# Reading an antibody interface on a Mycoplasmoides HPF/RaiA protein

The surface this antibody Fv covers is a mix of helix, loop and strand, with charged side chains set among greasy ones. It belongs to an HPF/RaiA family ribosome-associated protein from Mycoplasmoides. All structures and outcomes here come from computation, and none from experiment.

The target sequence: MTNLNLQIRWKNMDKDVLAEEYFYNKITKLLDFNFVNVDEKFKAEITYYAKSNKYKSSLSFAIKGRPDVHAKSNEYSNLQHSINELVEKTLDQLRRIKTQFKNN

The starting Fv: VH: EVQLQQSGPDLVKPGASVKISCKTSGYTFTNYIMHWVKQSHGKSLEWIGGISPDLDYASYNQKFKDKATMTVDKSSSTGYMELRSLTSEDSAVYYCTRGDLKKRSGGDLSYWGQGTLVTVSS VL: DIQMTQTTSSLSASLGDRVTITCSASQGIDNYLNWYQQKPDGTVKLLIYYASRLQSGVPSRFSGSGSGTDYSLTISNLEPEDIATYYCQQSDSLPLTFGGGTKLEIK

In silico complex, binder last:
Amino acid sequence: MTNLNLQIRWKNMDKDVLAEEYFYNKITKLLDFNFVNVDEKFKAEITYYAKSNKYKSSLSFAIKGRPDVHAKSNEYSNLQHSINELVEKTLDQLRRIKTQFKNN
Amino acid sequence: EVQLQQSGPDLVKPGASVKISCKTSGYTFTNYIMHWVKQSHGKSLEWIGGISPDLDYASYNQKFKDKATMTVDKSSSTGYMELRSLTSEDSAVYYCTRGDLKKRSGGDLSYWGQGTLVTVSS
Amino acid sequence: DIQMTQTTSSLSASLGDRVTITCSASQGIDNYLNWYQQKPDGTVKLLIYYASRLQSGVPSRFSGSGSGTDYSLTISNLEPEDIATYYCQQSDSLPLTFGGGTKLEIK
């Protein structure tokens, strides 16, 4: 297991220990990009909306020599779906950054 | 009523495998985590792992990652735990139990099965 | 891993007594502390979750308190049905871990 520094803030809900481990494991893919450093602080927030029974997640972290990455999911009734979308949106941003680097 | 009904006791030989079932009723199976817990001879309780049908994800205590495999069958609302390469150290009572997700940590074990005694002949 | 310690392994008390069982964690667990009752027949029941919240269907004579690393379960007005072993358990992080148990006997 990598030593990622992940901080999750649980808003309007209690922590979910399996979801926390799931999230941690999913973001290890971000380290496939050489401009993402394991020593960076990965700040996440998971928000529960009681009226709609939905979840939203977000992630922020610094990358080498570029503005910070910020991503957020849409609202989903399934927390896994929120986390999966967040990670895919984050990966999409990183792929775009990688392409921009190659072009200049 | 919430119920977790486990399969009956097993007497098995060293080196064999056993698969314990945990059939649930009285709640929506996919809204909760199913955990498995070991208790040797009225001793301390040990968490084996937890499986979330909704996350399609299983987490194992490092001590049991090479011993236990947890699976679920959503259509029958039933969880399973297989123990492999049995030794006398695996003789214990095994419990399935429900971890509540919404507004809880998922690690508070709200309802328990009756336990399944596994005895490994030495 | 977070170690959970119940220093008292067995305890004797009289019917009607107020009994307190203690539990400590090797690090802070932010009130993610649960209490379980295991009857002699092996039946296990959640009593208290999140340090002090009473599980549905549990008699109000059970209560929990504490914070940080130090937690306790209190049984007021002890009844014969309370003969059991009591376990604390942390749910702050994986792996989930249990105390060694405190066996309660009525003298």

Residues are numbered sequentially along each chain, with no antibody numbering scheme, and binder residues are marked VH or VL. Each design adds one mutation to the running best, and the mutation is kept only if that design ranks higher.

## CDR-H2 and the target's helices

What does VH Y57R do to a tyrosine that rests against target E21 and Y22 and hydrogen-bonds to E21 and N25? The design ranks far lower than the start, and the prediction cannot place it reliably on the target. Arginine could in principle pair with E21, but that apparently does not replace a flat ring lying against the helix.

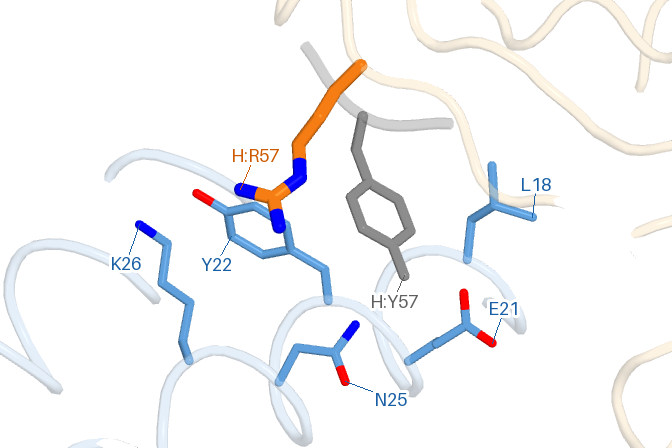
VH Y57R laid onto the earlier pose near target L18, E21, Y22 and N25, with the old side chain gray, the new one orange and target residues blue. The close-ups each come from a single predicted structure, whose polar contacts are dashed; the text goes by what most predictions agree on, which may be fewer bonds.

How about VH D54S, where the aspartate only grazes target N78 and Q80? This design ranks higher and becomes the running best. The serine hydrogen-bonds to target N78 and H81, probably because a small, neutral hydroxyl fits where a carboxylate has no good partner. Nearby contacts shift too: VH Y57 trades its bond to target N25 for one to the L18 backbone.

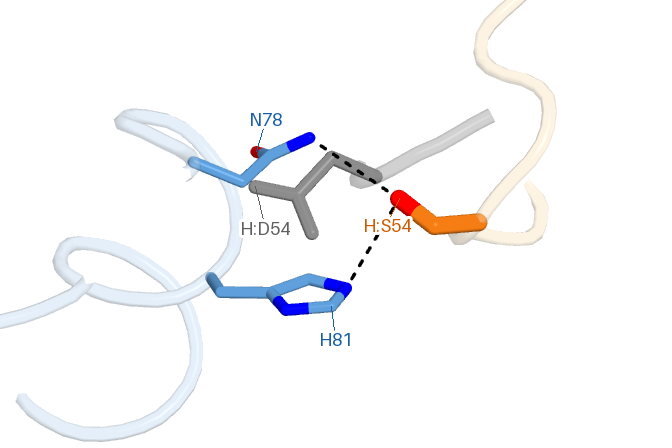
VH D54S beside target N78 and H81, with the old binder laid onto the new pose.

## CDR-L3, CDR-H1 and CDR-L1

Can VL L96, which just brushes target V17, take the mutation L96R? The result ranks far lower, with no dependable binding arrangement. A long, charged side chain is probably hard to house beside the target's hydrophobic V17 and L18.

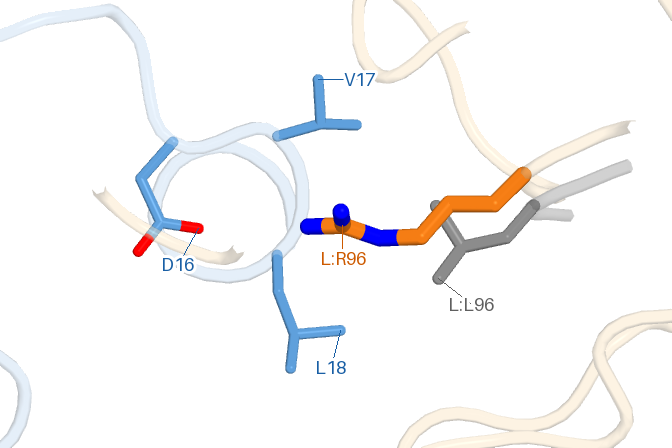
VL L96R with target D16, V17 and L18.

What happens when VH N31E replaces an asparagine in faint contact with target S77 and N78? The design ranks lower. The glutamate finds no steady partner, and the bonds from VH S54 to target H81 and from VH Y57 to the L18 backbone disappear. The added length and charge may unsettle the neighboring loop.

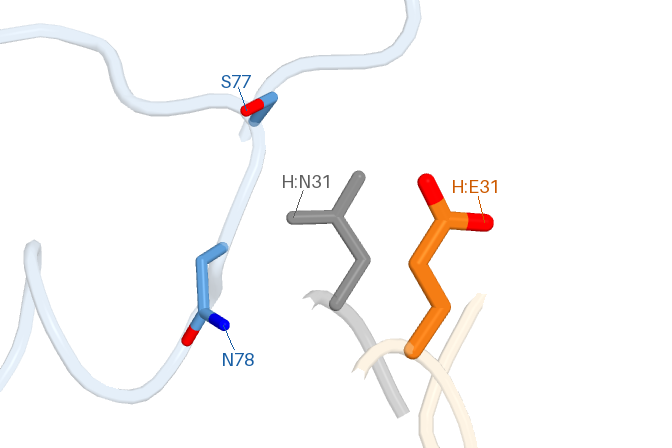
VH N31E near target S77 and N78.

VL Y32 lies against target D14 and K15 and hydrogen-bonds to the K15 backbone, so how does Y32M fare? It ranks far lower. Methionine still touches K15 but gives up D14 and the hydrogen bond, while several VH contacts rearrange. Greasy contact alone seems insufficient on this polar loop.

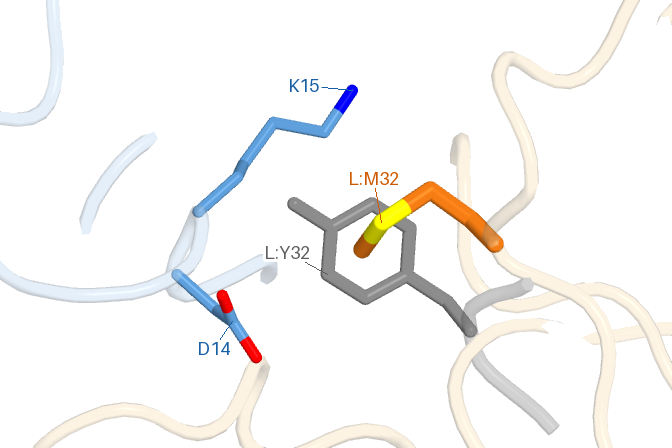
VL Y32M next to target D14 and K15.

## The VH loops, from target D16 to H81

What comes of VH G106Q, at a CDR-H3 glycine with no steady target contact? The design ranks higher and takes over as the running best. The glutamine settles against target D16 and hydrogen-bonds to D16 and Q80, its backbone also bonds to D16, and VH K103 picks up target M13. The likely gain is that an unused position now reaches the target.

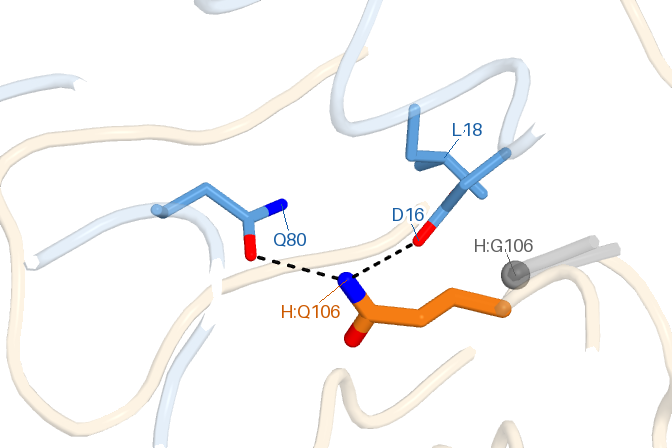
VH G106Q among target D16, L18 and Q80.

With VH S54 hydrogen-bonded to target H81, what is the effect of S54P? This one ranks far lower. Proline leans on target N78 but has no hydroxyl for H81, and VH Y57 loses its bond to the L18 backbone. The rigid ring may also distort CDR-H2.

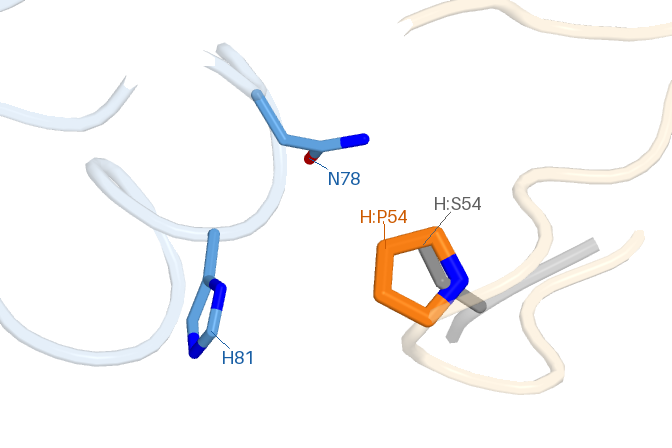
VH S54P with target N78 and H81.

Does VH S105G matter, given that the serine only skims target D14 through V17? It does: the design ranks higher and is the new running best. Glycine itself hardly meets the target, but VH L55 gains contact with target N84 and VH Y57 with Q80. Meanwhile VH Q106 loses its side-chain bonds to D16 and Q80, and VH K103 leaves M13. A more flexible CDR-H3 may let the whole Fv seat better, though the contacts do not settle the question.

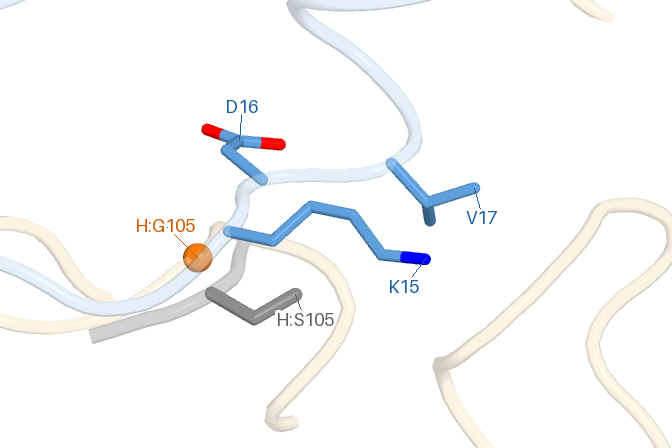
VH S105G near target K15, D16 and V17.

VH Y57 now touches target L18, E21, Y22 and Q80, with hydrogen bonds to E21 and the L18 backbone. Where does Y57K land? It ranks far lower, and its position on the target is uncertain. As with arginine, a flexible cation seems a poor substitute for the ring, even with an acid close by.

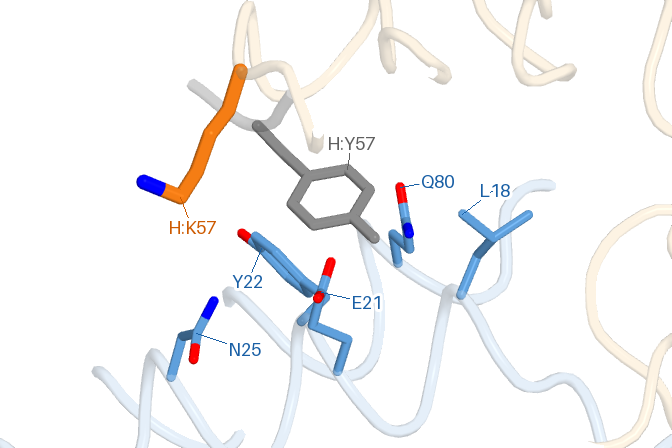
VH Y57K laid onto the earlier pose, near target L18, E21, Y22 and Q80.

What about VH D56Y, next door, where the aspartate makes only glancing contact with target Y22? The design ranks lower. The new ring has no lasting contact with the target. VH K103 regains M13, but VH L55 loses N84 and VH Y57 loosens against E21 and Q80, so the mutation may be disturbing its neighbors.

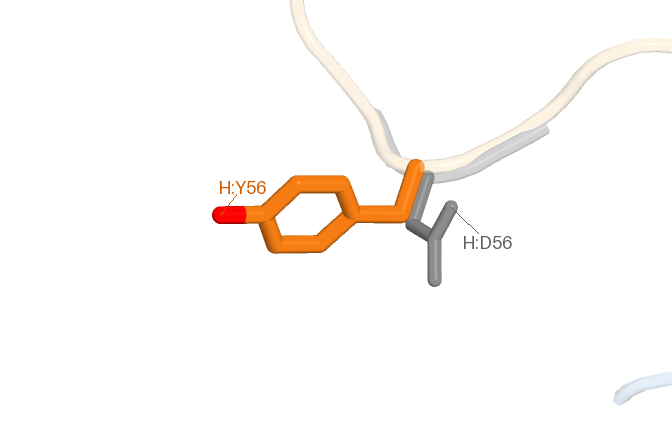
VH D56Y, with no target residue close enough to be drawn.

How does VH L101F compare with a leucine that lightly meets target Y55 and S77? It ranks lower. Phenylalanine does nestle against target Y55 and N78, but VH N31 loses its backbone bond to N78, VH L55 loses N84 and VH Y57 lies less closely against E21. The bulkier ring plausibly wins its own contacts by nudging others apart.

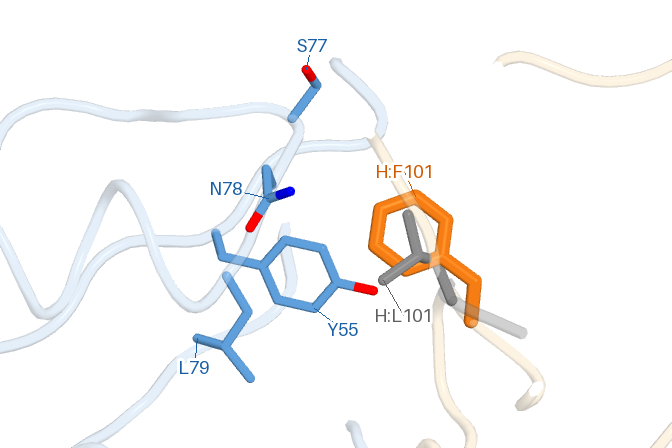
VH L101F with target Y55, S77, N78 and L79.

## Along the target from M13 to E21

VL L94 sits against target V17, L18 and E21, so what follows from L94N? The design ranks far lower, and no trustworthy complex emerges. Asparagine is close to leucine in size but polar, which suggests that this patch needs a hydrophobic cover.

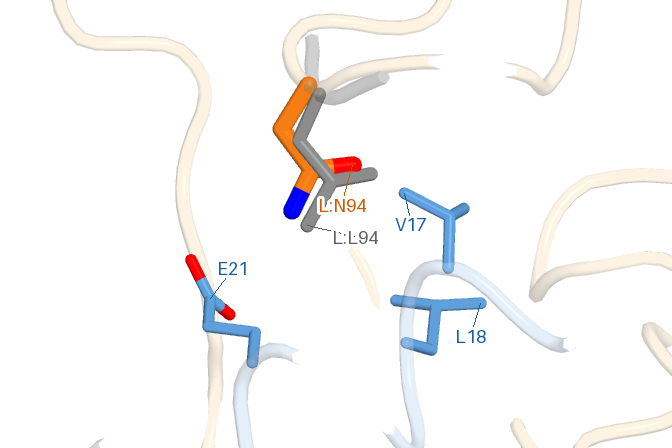
VL L94N laid onto the earlier pose, by target V17, L18 and E21.

What does VH K103M change, when the lysine lies along target Y48 and bonds backbone to backbone with D14? It ranks lower. Methionine keeps both interactions and adds target M13, so the contacts do not explain the drop. Losing a positive charge near the acidic D14 is one possibility.

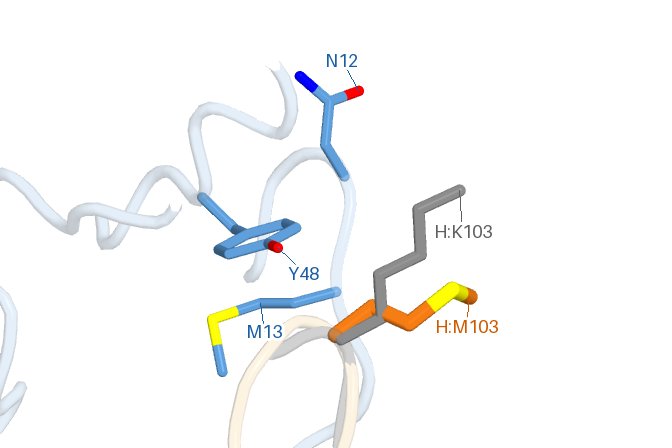
VH K103M beside target N12, M13 and Y48.

VL D92 forms a salt bridge and a backbone hydrogen bond with target K15. How does D92S do? It ranks far lower, and the modelled docking becomes unreliable. Serine can still offer a backbone but has no charge, which points to the salt bridge as an anchor.

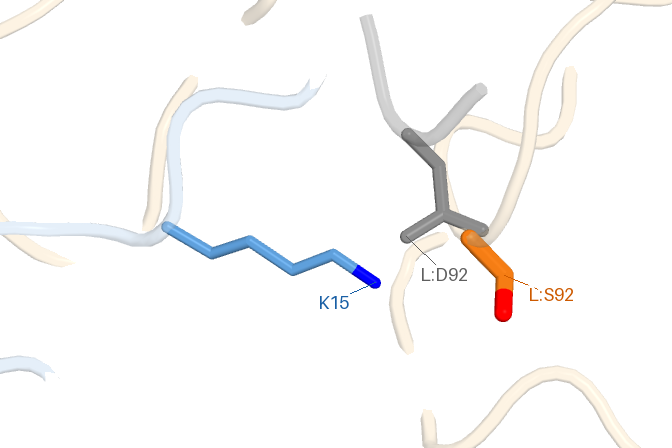
VL D92S next to target K15.

## Around target Q80 and the K15 loop

Is there a place for VH S52D, where the serine is only just in reach of target Q80? The design ranks far lower. Aspartate merely grazes target N78 and Q80. Although VH S54 gains a bond to N78, VH N31 loses its own, and VH L55 and Y57 slip from N84 and L18 respectively. As at VH 54, this neutral, polar patch seems to disfavor a carboxylate.

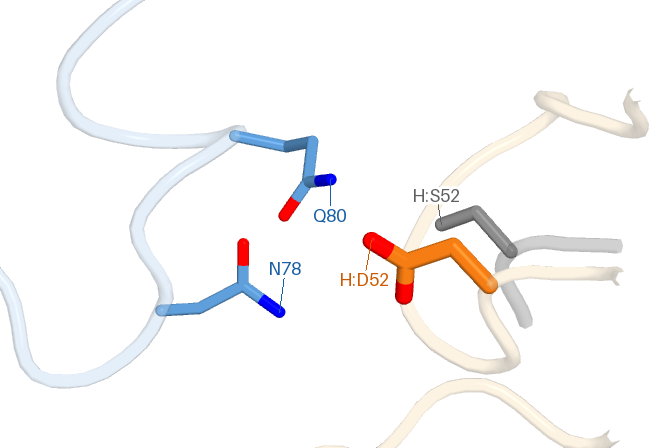
VH S52D near target N78 and Q80.

What if VH Y57F removes just the hydroxyl from the tyrosine that bonds to target E21 and the L18 backbone? The design ranks lower, though by less than with arginine or lysine. The ring stays against target L18, E21 and Y22, but the hydrogen bonds and the Q80 contact go, as does the contact of VH L55 with N84. The ring probably holds the pose, with the hydroxyl adding to it.

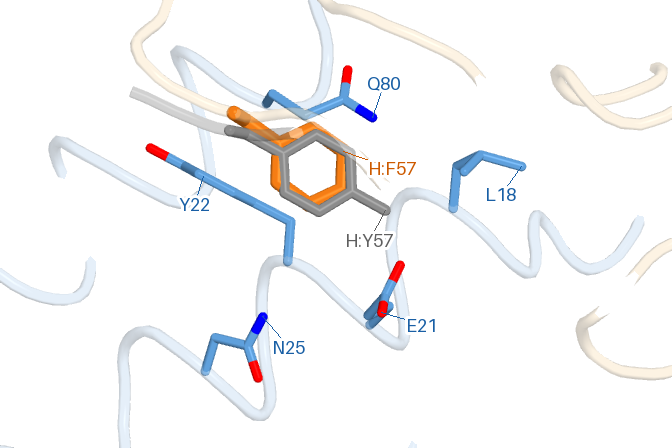
VH Y57F with target L18, E21, Y22 and Q80.

How does VL Y32Q fare in place of the ring that covers target D14 and K15 and bonds to the K15 backbone? It ranks lower. Glutamine keeps the hydrogen bond but loses the close contact. Methionine kept some contact, lost the bond and fell further, albeit from an earlier running best. Tyrosine likely suits the site because it does both jobs.

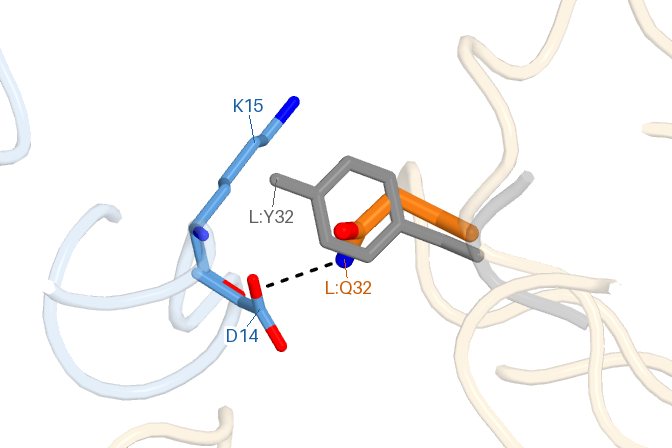
VL Y32Q beside target D14 and K15.

And VH G107Y, at a glycine that passes lightly by target L18? This design ranks far lower and cannot be positioned with any certainty. There may be no room for a ring, or the loop may need a backbone shape that glycine adopts easily.

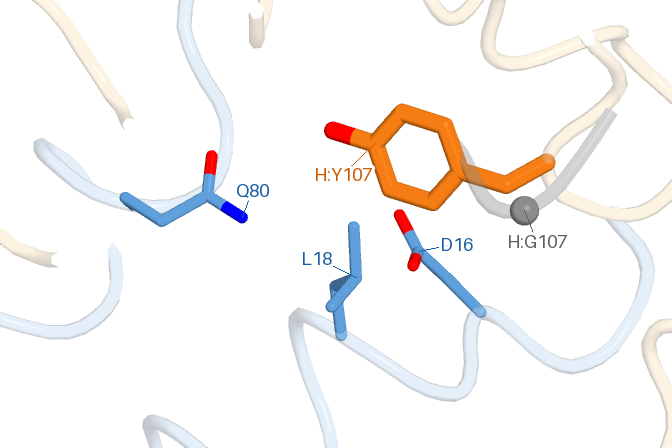
VH G107Y near target D16, L18 and Q80.

## What this target wants

The best design overall carries VH D54S/S105G/G106Q. It ranks far higher than the start, and its interface is predicted with confidence.

Its sequence: VH: EVQLQQSGPDLVKPGASVKISCKTSGYTFTNYIMHWVKQSHGKSLEWIGGISPSLDYASYNQKFKDKATMTVDKSSSTGYMELRSLTSEDSAVYYCTRGDLKKRGQGDLSYWGQGTLVTVSS VL: DIQMTQTTSSLSASLGDRVTITCSASQGIDNYLNWYQQKPDGTVKLLIYYASRLQSGVPSRFSGSGSGTDYSLTISNLEPEDIATYYCQQSDSLPLTFGGGTKLEIK

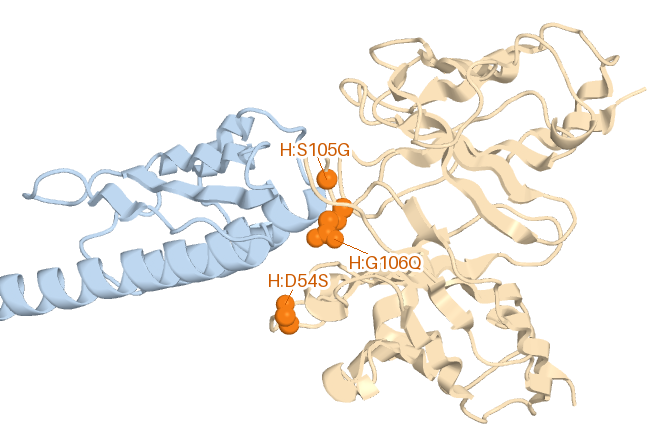
The final complex, with the target pale blue, the binder pale orange and the side chains that differ from the start as orange spheres.

On the helix bearing target V17, L18, E21 and Y22, the predictions favor a tyrosine at VH 57, for both ring and hydroxyl, and a hydrophobic leucine at VL 94. On the target's D14 and K15 loop, they favor an acid at VL 92 and a tyrosine at VL 32. VL R53 also pairs with target D14, and VH L55 spans target Y22, Q80, H81 and N84, but neither position was varied.

Near target N78, Q80 and H81, the predictions prefer small, neutral serines at VH 52 and 54. In CDR-H3 they favor lysine at VH 103, glycine at 105 and 107, and glutamine at 106 against target D16.

They disfavor positive charge at VH 57 or VL 96, acids at VH 31, 52 or 54, proline at VH 54, and aromatic bulk at VH 56, 101 or 107. A residue that hardly touches the target is not necessarily free to change, and a new contact has to be weighed against what shifts elsewhere.